Cofilin, a protein that binds and severs actin filaments, posed a problem of mixed chemistry. At the site in question, a helix displayed isoleucine and methionine among positively charged and small polar side chains. A binder had to cover the greasy groups while leaving their polar neighbours with either water or a suitable partner.

Target sequence: MSRSGVGLASDCVTTFEELKLRKSSRFIIYKLNDHRTEIIVEKSSPETDYEKFLEELPENDCRWAVYDFGYKLSEGEGDRNKIVFISWAPDNAPIRSKMTYASSKDALRRAFNGIGAEIQGTDYAEVSYEALLDKVTRK

Starting design, a 68-residue helical minibinder: DSYEDFFRRNFPNEDAFADFLEEVLDEEDDLTELVRDFTEYMLENYRGRRPFRRRLRRIRREAIRRLQ

Co-folded model of the target and the binder:
């Protein structure tokens, strides 16, 4: 168990709980504040179009995200949802940003109960709809 | 894990990573705790070659010293 000096803004967990329990949003974007002292909620959105979620992940900087991912396993089965924790560290992000996000992840991740899958992406293909589908269906 | 992935994705070898950590320690006072934590994690969880592990221990000692 690693300890980070980074804190969590008061709404990080409450926004996650609203997604988990009330289904009021489909995804949440988290980031470090400018001083790298605190993780904050950048955006919470009910948007169901997965491609519009990907537009929220910047090409040149890191983020974390939580996505309430809906899917079907096969014909005849009902809809399923799993909450996916996403670590976004694109190749074009500043190296010190990638370092800081890598070290701060546990502070955020350990605050969340009910994460059904985790994925790290360095490009949009690694966090595509198909990539998340593969992760949540486990082979 | 995120620490090892950061190393593997961004550096061609262990010496390049150690060089980077030394640079951050020298240049970024506000990242000294981060350098301590990164080296501590890598020493506990990453099985590196003996010279690399010695460099990490030295870097970690210097980070700890600066935080006192």
């Amino acid at each position: 168990m690693s300890r980070s000096g980074v804190g969590l803004a008061s709404d990080c967990v409450t926004t996650f709980e609203e997604l988990k329990l009330r289904k009021s949003s489909r995804f949440i974007i988290y980031k470090l504040n400018d001083h790298r002292t605190e993780i904050i909620v950048e955006k919470s959105s009910p948007e169901t179009d997965y491609e519009k979620f990907l537009e929220e992940l910047p090409e040149n900087d890191c983020r974390w995200a939580v996505y309430d991912f809906g899917y079907k396993l096969s014909e005849g089965e009902g809809d399923r949802n799993k909450i996916v924790f996403i670590s976004w560290a694109p190749d074009n992000a500043p190296i010190r940003s990638k370092m800081t996000y890598a070290s701060s992840k546990d502070a955020l991740r350990r605050a969340f109960n009910g994460i059904g899958a985790e994925i790290q992406g360095t490009d949009y293909a690694e966090v595509s709809y198909e990539a998340l589908l593969d992760k949540v269906t486990r082979k | 894990d995120s620490y090892e992935d950061f190393f593997r994705r961004n550096f061609p070898n262990e010496d390049a990573f150690a060089d980077f950590l030394e640079e951050v320690l020298d240049e970024e006072d506000d990242l000294t705790e981060l350098v301590r934590d990164f080296t501590e994690y890598m020493l506990e969880n990453y099985r590196g070659r003996r010279p690399f592990r010695r460099r990490l221990r030295r870097i970690r000692r210097e980070a700890i010293r600066r935080l006192q």

Every structure described here, and every gain, loss or neutral effect, was a computational estimate rather than a measurement.

In the starting model, the binder's Phe6, Phe11, Phe20, Leu34 and Phe38 gathered around cofilin's Ile95 and Met99, while its Glu27 and Glu28 paired with cofilin's Arg96. Each trial mutated the baseline, meaning the best binder design so far.

## Trial 1: Positions 9, 11 and 24

The first trial changed arginine 9 to tyrosine, phenylalanine 11 to tyrosine and valine 24 to aspartate. Arg9 had hydrogen-bonded to cofilin's Thr122 and formed a salt bridge with its Glu126. Phe11 had rested on the target's Ile95, and Val24 had grazed its Arg96.

In this variant, predicted binding was far weaker than in the baseline. No reliable bound arrangement emerged, and the mutations were dropped. Losing a charge pair and adding polar groups near a greasy patch could both have contributed.

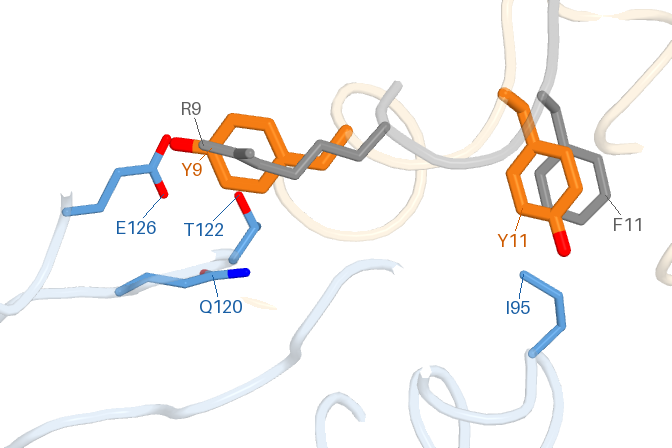
Arginine 9 to tyrosine and phenylalanine 11 to tyrosine, with old side chains in gray, new ones in orange, and cofilin's Ile95, Gln120, Thr122 and Glu126 in blue. Dashes in these pictures mark polar contacts in a single prediction; the text follows the consensus of the predictions, so the two can differ.

## Trial 2: Positions 5, 10 and 24

Aspartate 5 to glutamate came with asparagine 10 to glutamine and valine 24 to alanine. Asp5 and Val24 had only brushed cofilin's Gln120 and Arg96, respectively, whereas Asn10 had lain against its Ile95 and hydrogen-bonded to its Lys98.

The prediction was for greatly weakened binding, so the baseline stayed. The variant could not be placed with confidence. Glutamine carries its amide one carbon farther out than asparagine, which may have spoiled the hydrogen bond, though that mutation was not tested alone.

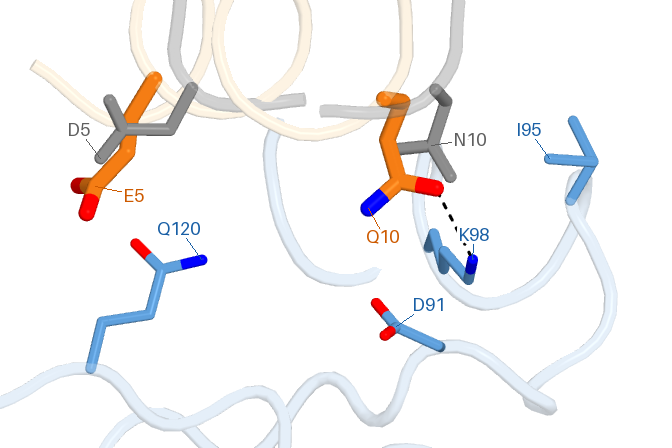
Asparagine 10 to glutamine and aspartate 5 to glutamate, beside cofilin's Asp91, Ile95, Lys98 and Gln120.

## Trial 3: Position 3

A single mutation in the binder's first helix changed tyrosine 3 to serine. The tyrosine had leaned on cofilin's Ser103 and hydrogen-bonded to its backbone.

The variant was expected to lose a great deal of affinity and was discarded. Its position on the target was uncertain. Serine retained a hydroxyl group, but probably lacked the reach and packing surface that the ring had supplied.

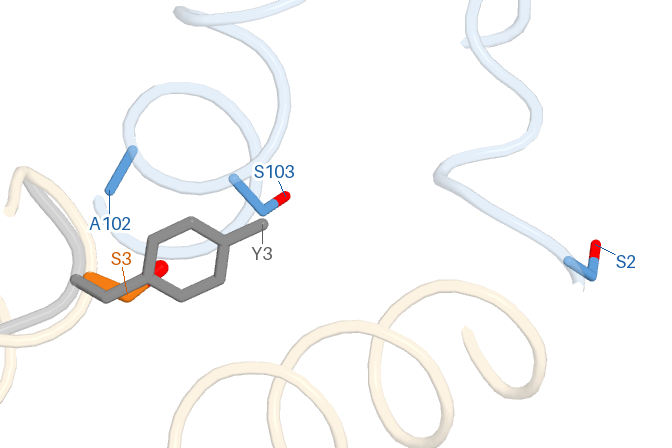
Tyrosine 3 to serine, with cofilin's Ser2, Ala102 and Ser103.

## Trial 4: Positions 2, 10 and 11

This trial combined serine 2 to methionine, asparagine 10 to methionine and phenylalanine 11 to isoleucine. Ser2 had touched cofilin's Ala102 and Lys105, hydrogen-bonding to the alanine's backbone. Asn10 had bonded to the target's Lys98 and, like Phe11, touched its Ile95.

Next to the baseline, the variant was modelled to bind far worse, and it was set aside without a credible pose. Methionine is a poor hydrogen-bonding partner, so lost polar contacts were one plausible cause and the missing ring another.

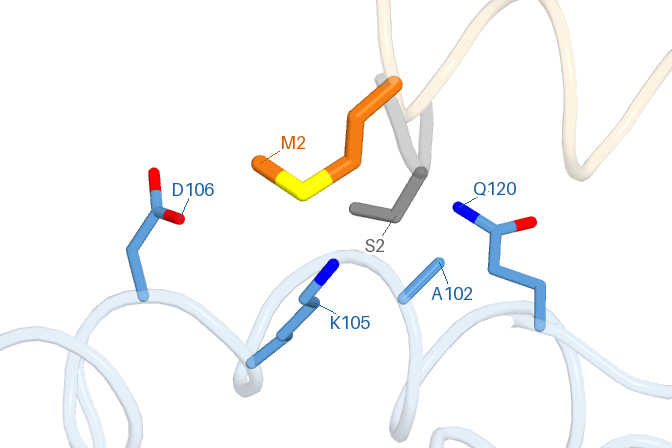
Serine 2 to methionine, near cofilin's Ala102, Lys105, Asp106 and Gln120.

## Trial 5: Position 11

Phenylalanine 11 to isoleucine was then tried alone. From the loop after the binder's first helix, the ring had pressed against cofilin's Ile95.

With isoleucine there, the computed association was much weaker, and Phe11 was retained. No dependable pose was found. Because both residues are hydrophobic, the result suggested that this position needed the size or flat shape of the ring as well.

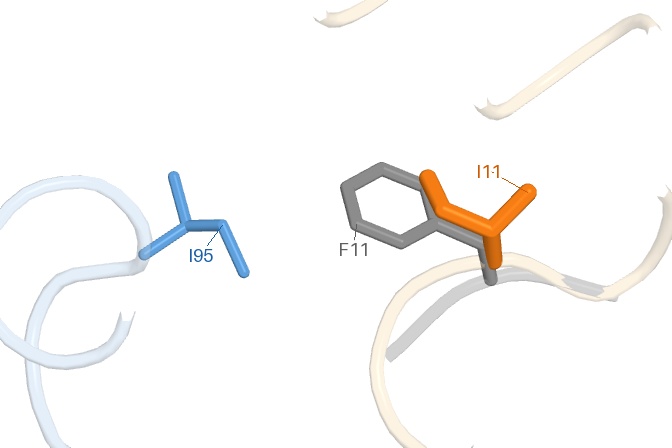
Phenylalanine 11 to isoleucine beside cofilin's Ile95, with the variant laid onto the earlier design's pose.

## Trial 6: Positions 10 and 28

Asparagine 10 to leucine was paired with glutamate 28 to aspartate. Asn10 had contacted cofilin's Ile95 and Lys98, while Glu28, in a binder loop, had lain against cofilin's Arg96 in a salt bridge.

Binding was predicted to weaken sharply, and the pair was rejected. The model gave no trustworthy contacts. Leucine resembles asparagine in size but its side chain cannot accept a hydrogen bond from lysine; this trial alone could not separate that loss from the shortening of the acid.

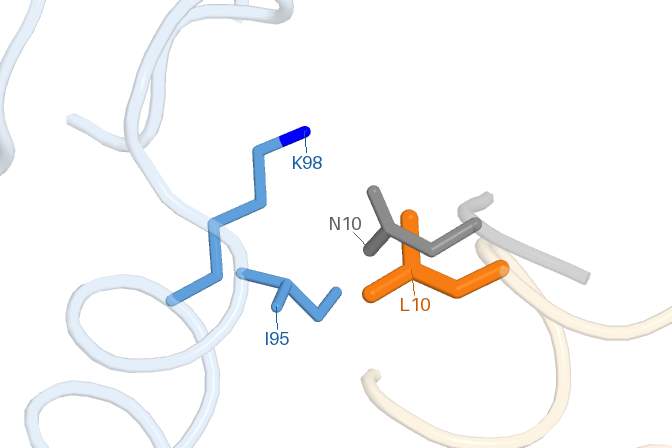
Asparagine 10 to leucine, with cofilin's Ile95 and Lys98.

## Trial 7: Positions 3, 11 and 34

The mutations were tyrosine 3 to threonine, phenylalanine 11 to leucine and leucine 34 to threonine. On cofilin, the tyrosine had met Ser103, the phenylalanine Ile95, and the leucine Met99 and Thr100.

A large loss of affinity was predicted, leaving the baseline in place. The variant had no well-defined pose. It removed rings whose individual replacement had already been costly, so the result said little about position 34.

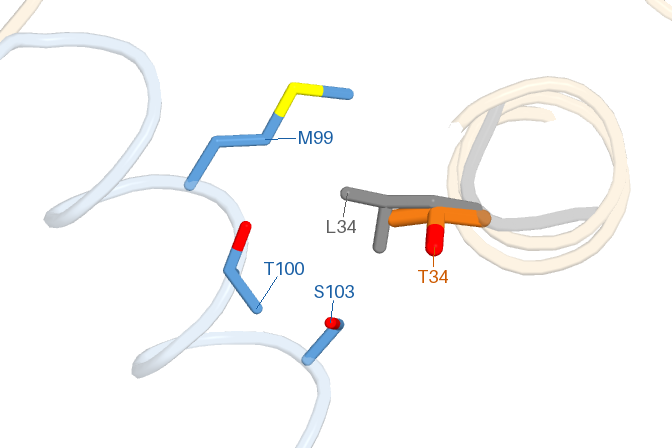
Leucine 34 to threonine near cofilin's Met99, Thr100 and Ser103, with the variant laid onto the earlier design's pose.

## Trial 8: Positions 28 and 33

Glutamate 28 to aspartate returned, now with glutamate 33 to alanine. Glu28 had paired with cofilin's Arg96, while Glu33, in the binder's third helix, had made no lasting contact with the target.

Compared with the baseline, this variant was predicted to bind far better, and both mutations were carried forward. Asp28 kept the packing and salt bridge with cofilin's Arg96, and Ala33 stayed out of contact, so the contacts did not explain the gain. A shorter acid may have sacrificed less freedom on binding, or alanine may have steadied its helix. In hindsight, leucine 10 became the likelier culprit in trial 6.

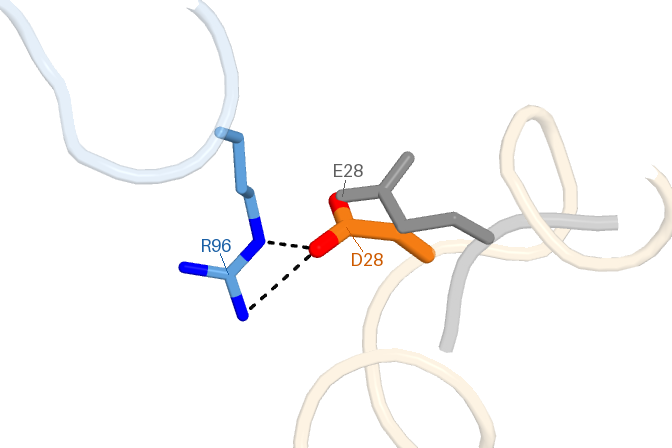
Glutamate 28 to aspartate, beside cofilin's Arg96.

## Trial 9: Position 34

Leucine 34 to valine shortened a side chain in the binder's third helix that had rested on cofilin's Met99 and Thr100.

In the valine variant, modelled binding was stronger, and it became the baseline. Val34 kept the target's Met99 but let go of its Thr100. Elsewhere, the binder's Val24 reached that methionine, and its Asp28 and Leu31 engaged cofilin's Arg36 through a salt bridge and packing, respectively. Asp28 stopped packing against cofilin's Arg96 but retained the charge pair. The smaller side chain perhaps allowed the surrounding surfaces to settle together.

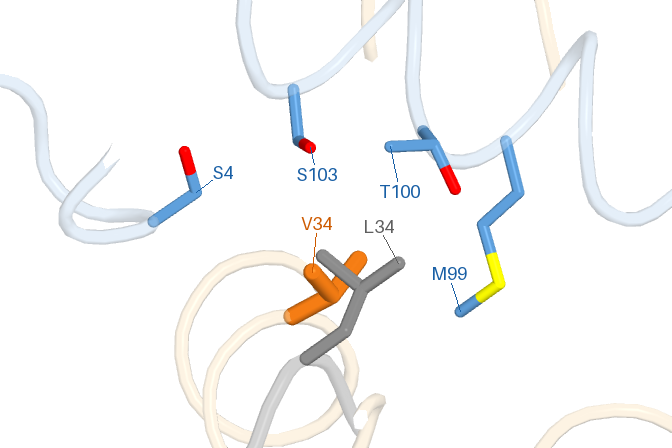
Leucine 34 to valine, with cofilin's Ser4, Met99, Thr100 and Ser103.

## Trial 10: Positions 20 and 30

Phenylalanine 20 to leucine accompanied aspartate 30 to tyrosine. Phe20, in the binder's second helix, had spanned cofilin's Ile95, Arg96 and Met99, and the loop residue Asp30 had skimmed cofilin's Arg36.

The calculation indicated weakened binding, and neither mutation was kept. Leu20 reached only the target's Ile95, while Tyr30 lay against its Arg36 and Thr100 and hydrogen-bonded to its Ser104. The binder's Glu23 replaced Asp28 as a partner for cofilin's Arg96, and its Leu31 lost touch with both target arginines. The new contacts apparently did not repay the disruption.

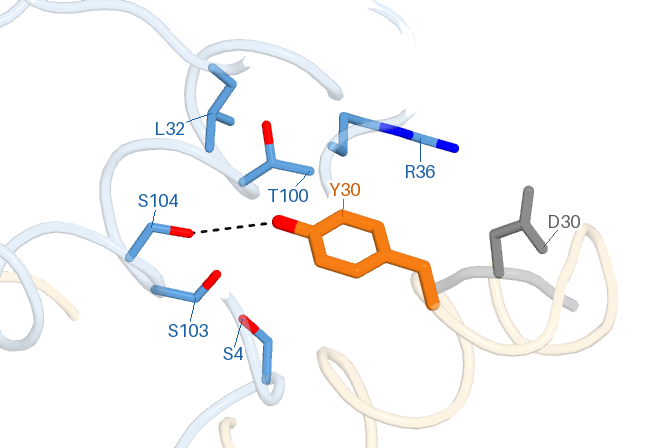
Aspartate 30 to tyrosine, with cofilin residues including Arg36, Thr100 and Ser104.

## Trial 11: Positions 9, 28 and 40

This trial changed arginine 9 to tyrosine, aspartate 28 to glutamate and glutamate 40 to aspartate. Arg9 had engaged cofilin's Thr122 and Glu126, Asp28 had bridged its Arg36 and Arg96, and Glu40 had just reached its Arg3.

The variant was expected to lose affinity and was not adopted. Tyr9 still touched cofilin's Thr122, but without the hydrogen bond or the salt bridge to its Glu126. Glu28 held the target's Arg96 but, along with Leu31, lost its Arg36, and Asp40 made no stable contact. The missing charge pairs offered a likely explanation.

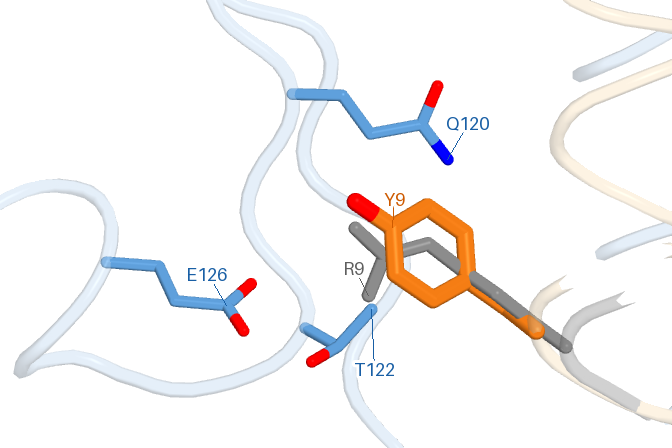
Arginine 9 to tyrosine, near cofilin's Gln120, Thr122 and Glu126.

## Trial 12: Position 44

Glutamate 44 to alanine replaced an acid in the binder's third helix that had formed a salt bridge with cofilin's Arg3.

The variant and the baseline were predicted to bind about equally well, so Glu44 stayed. Ala44 had no persistent contact with the target. The salt bridge probably contributed little, as often happens when a charge pair involves a flexible chain end exposed to water.

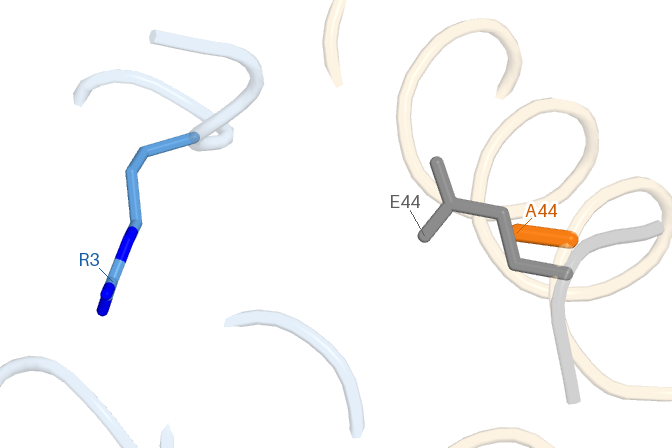
Glutamate 44 to alanine, beside cofilin's Arg3.

## Trial 13: Positions 6 and 40

Phenylalanine 6 to tyrosine was combined with glutamate 40 to isoleucine. Phe6 had nestled among cofilin's Ile95, Lys98 and Met99, while Glu40 had grazed its Arg3.

In this variant, computed binding was weaker, and the baseline stood. Tyr6 kept the ring's contacts and added a hydrogen bond to the backbone of cofilin's Ile95; Ile40 found no steady partner. The binder's Glu23 gained a salt bridge to cofilin's Arg96, but its Val24 and Asp37 lost their packing against cofilin's Met99 and Arg3, respectively. Accommodating the hydroxyl may have cost more than its bond returned, although position 40 could also have mattered.

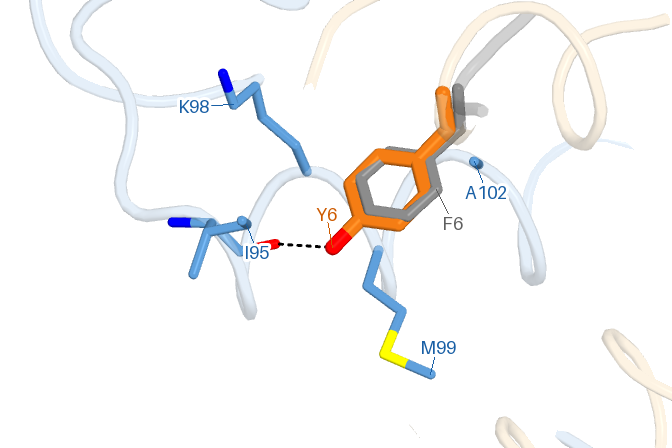
Phenylalanine 6 to tyrosine, among cofilin's Ile95, Lys98, Met99 and Ala102.

## Trial 14: Positions 30, 41 and 42

The mutations were aspartate 30 to glutamate, tyrosine 41 to histidine and methionine 42 to phenylalanine. Asp30 had lightly touched cofilin's Arg36, and the other two, in the binder's third helix, had made no sustained target contact.

Predicted binding improved, and all three entered the baseline. None of the new side chains held on to cofilin. The binder's Phe38 regained contact with the target's Ser103, while its Asp37 lost a hydrogen bond to the backbone of the target's Ser4. An indirect adjustment of the helix was possible, but no single mutation could be credited.

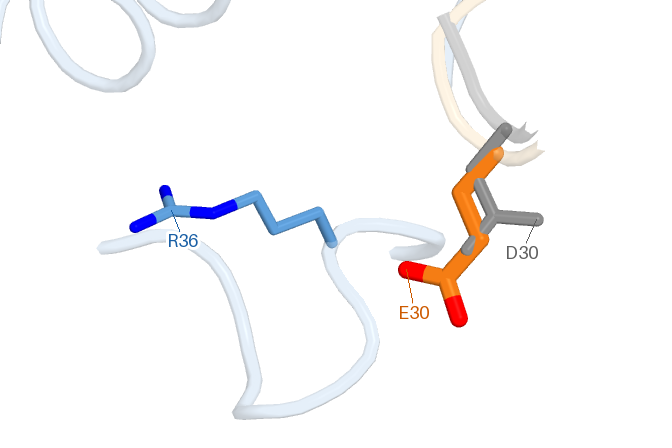
Aspartate 30 to glutamate, with cofilin's Arg36.

## Trial 15: Position 38

Phenylalanine 38 to tyrosine added a hydroxyl to a ring that had lain across cofilin's Met99 and Ser103.

The variant was expected to keep roughly the baseline's affinity, and Phe38 remained. Tyr38 preserved the packing and hydrogen-bonded to the backbone of the target's Met99. That bond may merely have replaced bonds to water, leaving little net benefit.

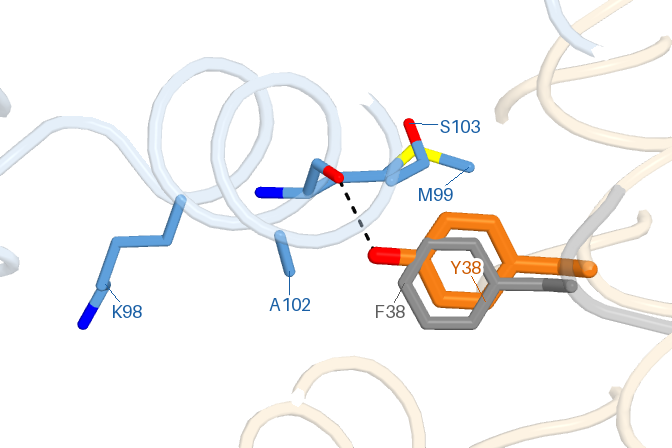
Phenylalanine 38 to tyrosine, near cofilin's Lys98, Met99, Ala102 and Ser103.

## Trial 16: Positions 2, 10 and 31

Serine 2 to threonine came with asparagine 10 to alanine and leucine 31 to proline. Ser2 had bonded to the backbone of cofilin's Ala102, Asn10 had met its Ile95 and Lys98, and Leu31 had leaned on its Arg96.

Next to the baseline, the variant was modelled to bind much worse and was dropped. Its placement was unreliable. Removing the amide, crowding the serine's position or constraining the loop with proline could each have played a part.

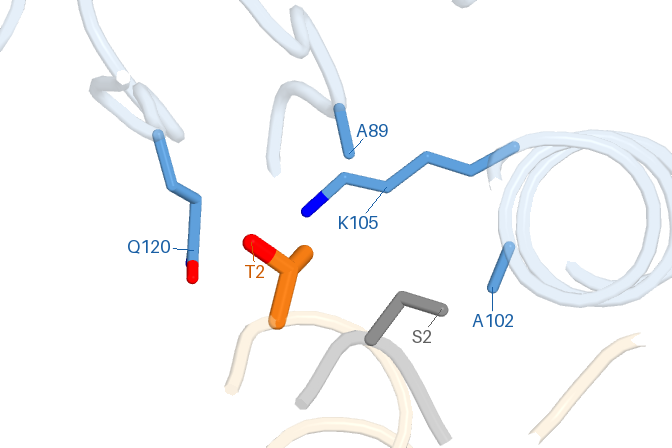
Serine 2 to threonine, with cofilin's Ala89, Ala102, Lys105 and Gln120.

## Trial 17: Positions 10 and 34

Asparagine 10 to alanine was paired with valine 34 to leucine. Asn10 had touched cofilin's Ile95 and hydrogen-bonded to its Lys98, and Val34 had rested on its Met99.

In this variant, predicted binding was far weaker, and the baseline was retained. Ala10 lost the hydrogen bond and scarcely reached the target's Ile95. Leu34 touched the target's Met99 and Thr100, while Val24 withdrew from its Arg96 and Met99. The binder's Ser2 and Asp28 gained packing against cofilin's Lys105 and Arg96, respectively. Undoing trial 9 probably explained part of the loss, but its size suggested that the missing asparagine mattered too.

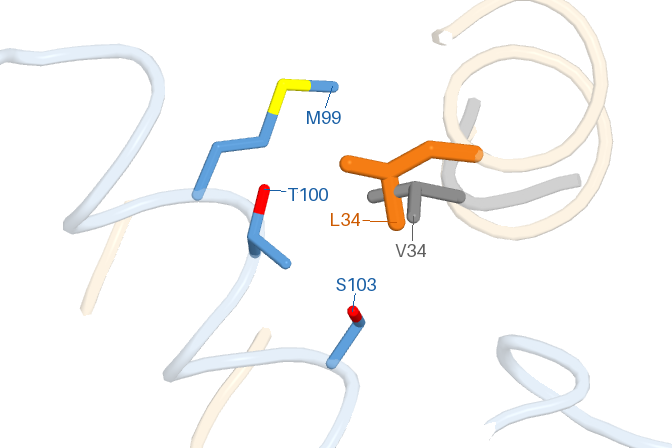
Valine 34 to leucine, beside cofilin's Met99, Thr100 and Ser103.

## The resulting design

The best design overall came from trial 14 and was predicted to bind far better than the start. It carried glutamate 28 to aspartate, aspartate 30 to glutamate, glutamate 33 to alanine, leucine 34 to valine, tyrosine 41 to histidine and methionine 42 to phenylalanine, and its interface was modelled with confidence.

Final sequence: DSYEDFFRRNFPNEDAFADFLEEVLDEDDELTAVVRDFTEHFLENYRGRRPFRRRLRRIRREAIRRLQ

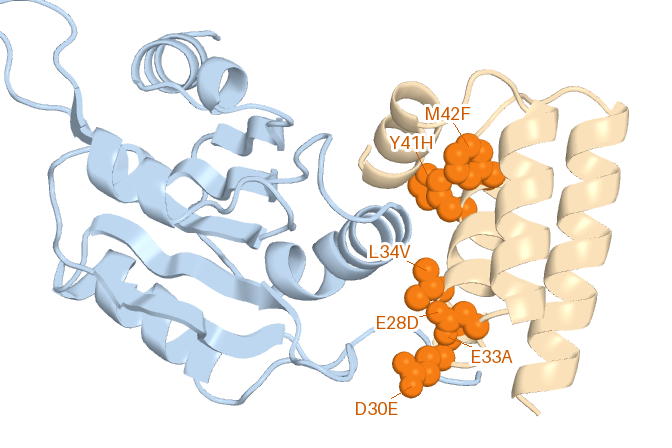
The whole final complex, with cofilin in pale blue, the binder in pale orange and the side chains that differ from the start as orange spheres.

The predictions favored a closely fitted hydrophobic cover over cofilin's Ile95 and Met99, built from phenylalanines at binder positions 6, 11, 20 and 38 and valines at 24 and 34. Single mutations gave the clearest evidence: phenylalanine outperformed isoleucine at 11, valine outperformed leucine at 34, and either phenylalanine or tyrosine served at 38.

Around that cover, the favored design placed Tyr3 against cofilin's Ser103, Ser2 at the backbone of its Ala102, Asn10 at its Lys98, and Arg9 at its Thr122 and Glu126. The binder's Glu27 and Asp28 supplied negative charge for cofilin's Arg96, with Leu31 packed alongside.

The predictions argued against shrinking the rings at binder positions 3 and 11, and against replacing Asn10, although that residue only ever changed alongside others. With the same caveat, they disfavored leucine at 20 and tyrosine at 6 or 9. An extra hydrogen bond was no guarantee of better computed binding, which appeared to depend more on preserving the fit around cofilin's exposed helix.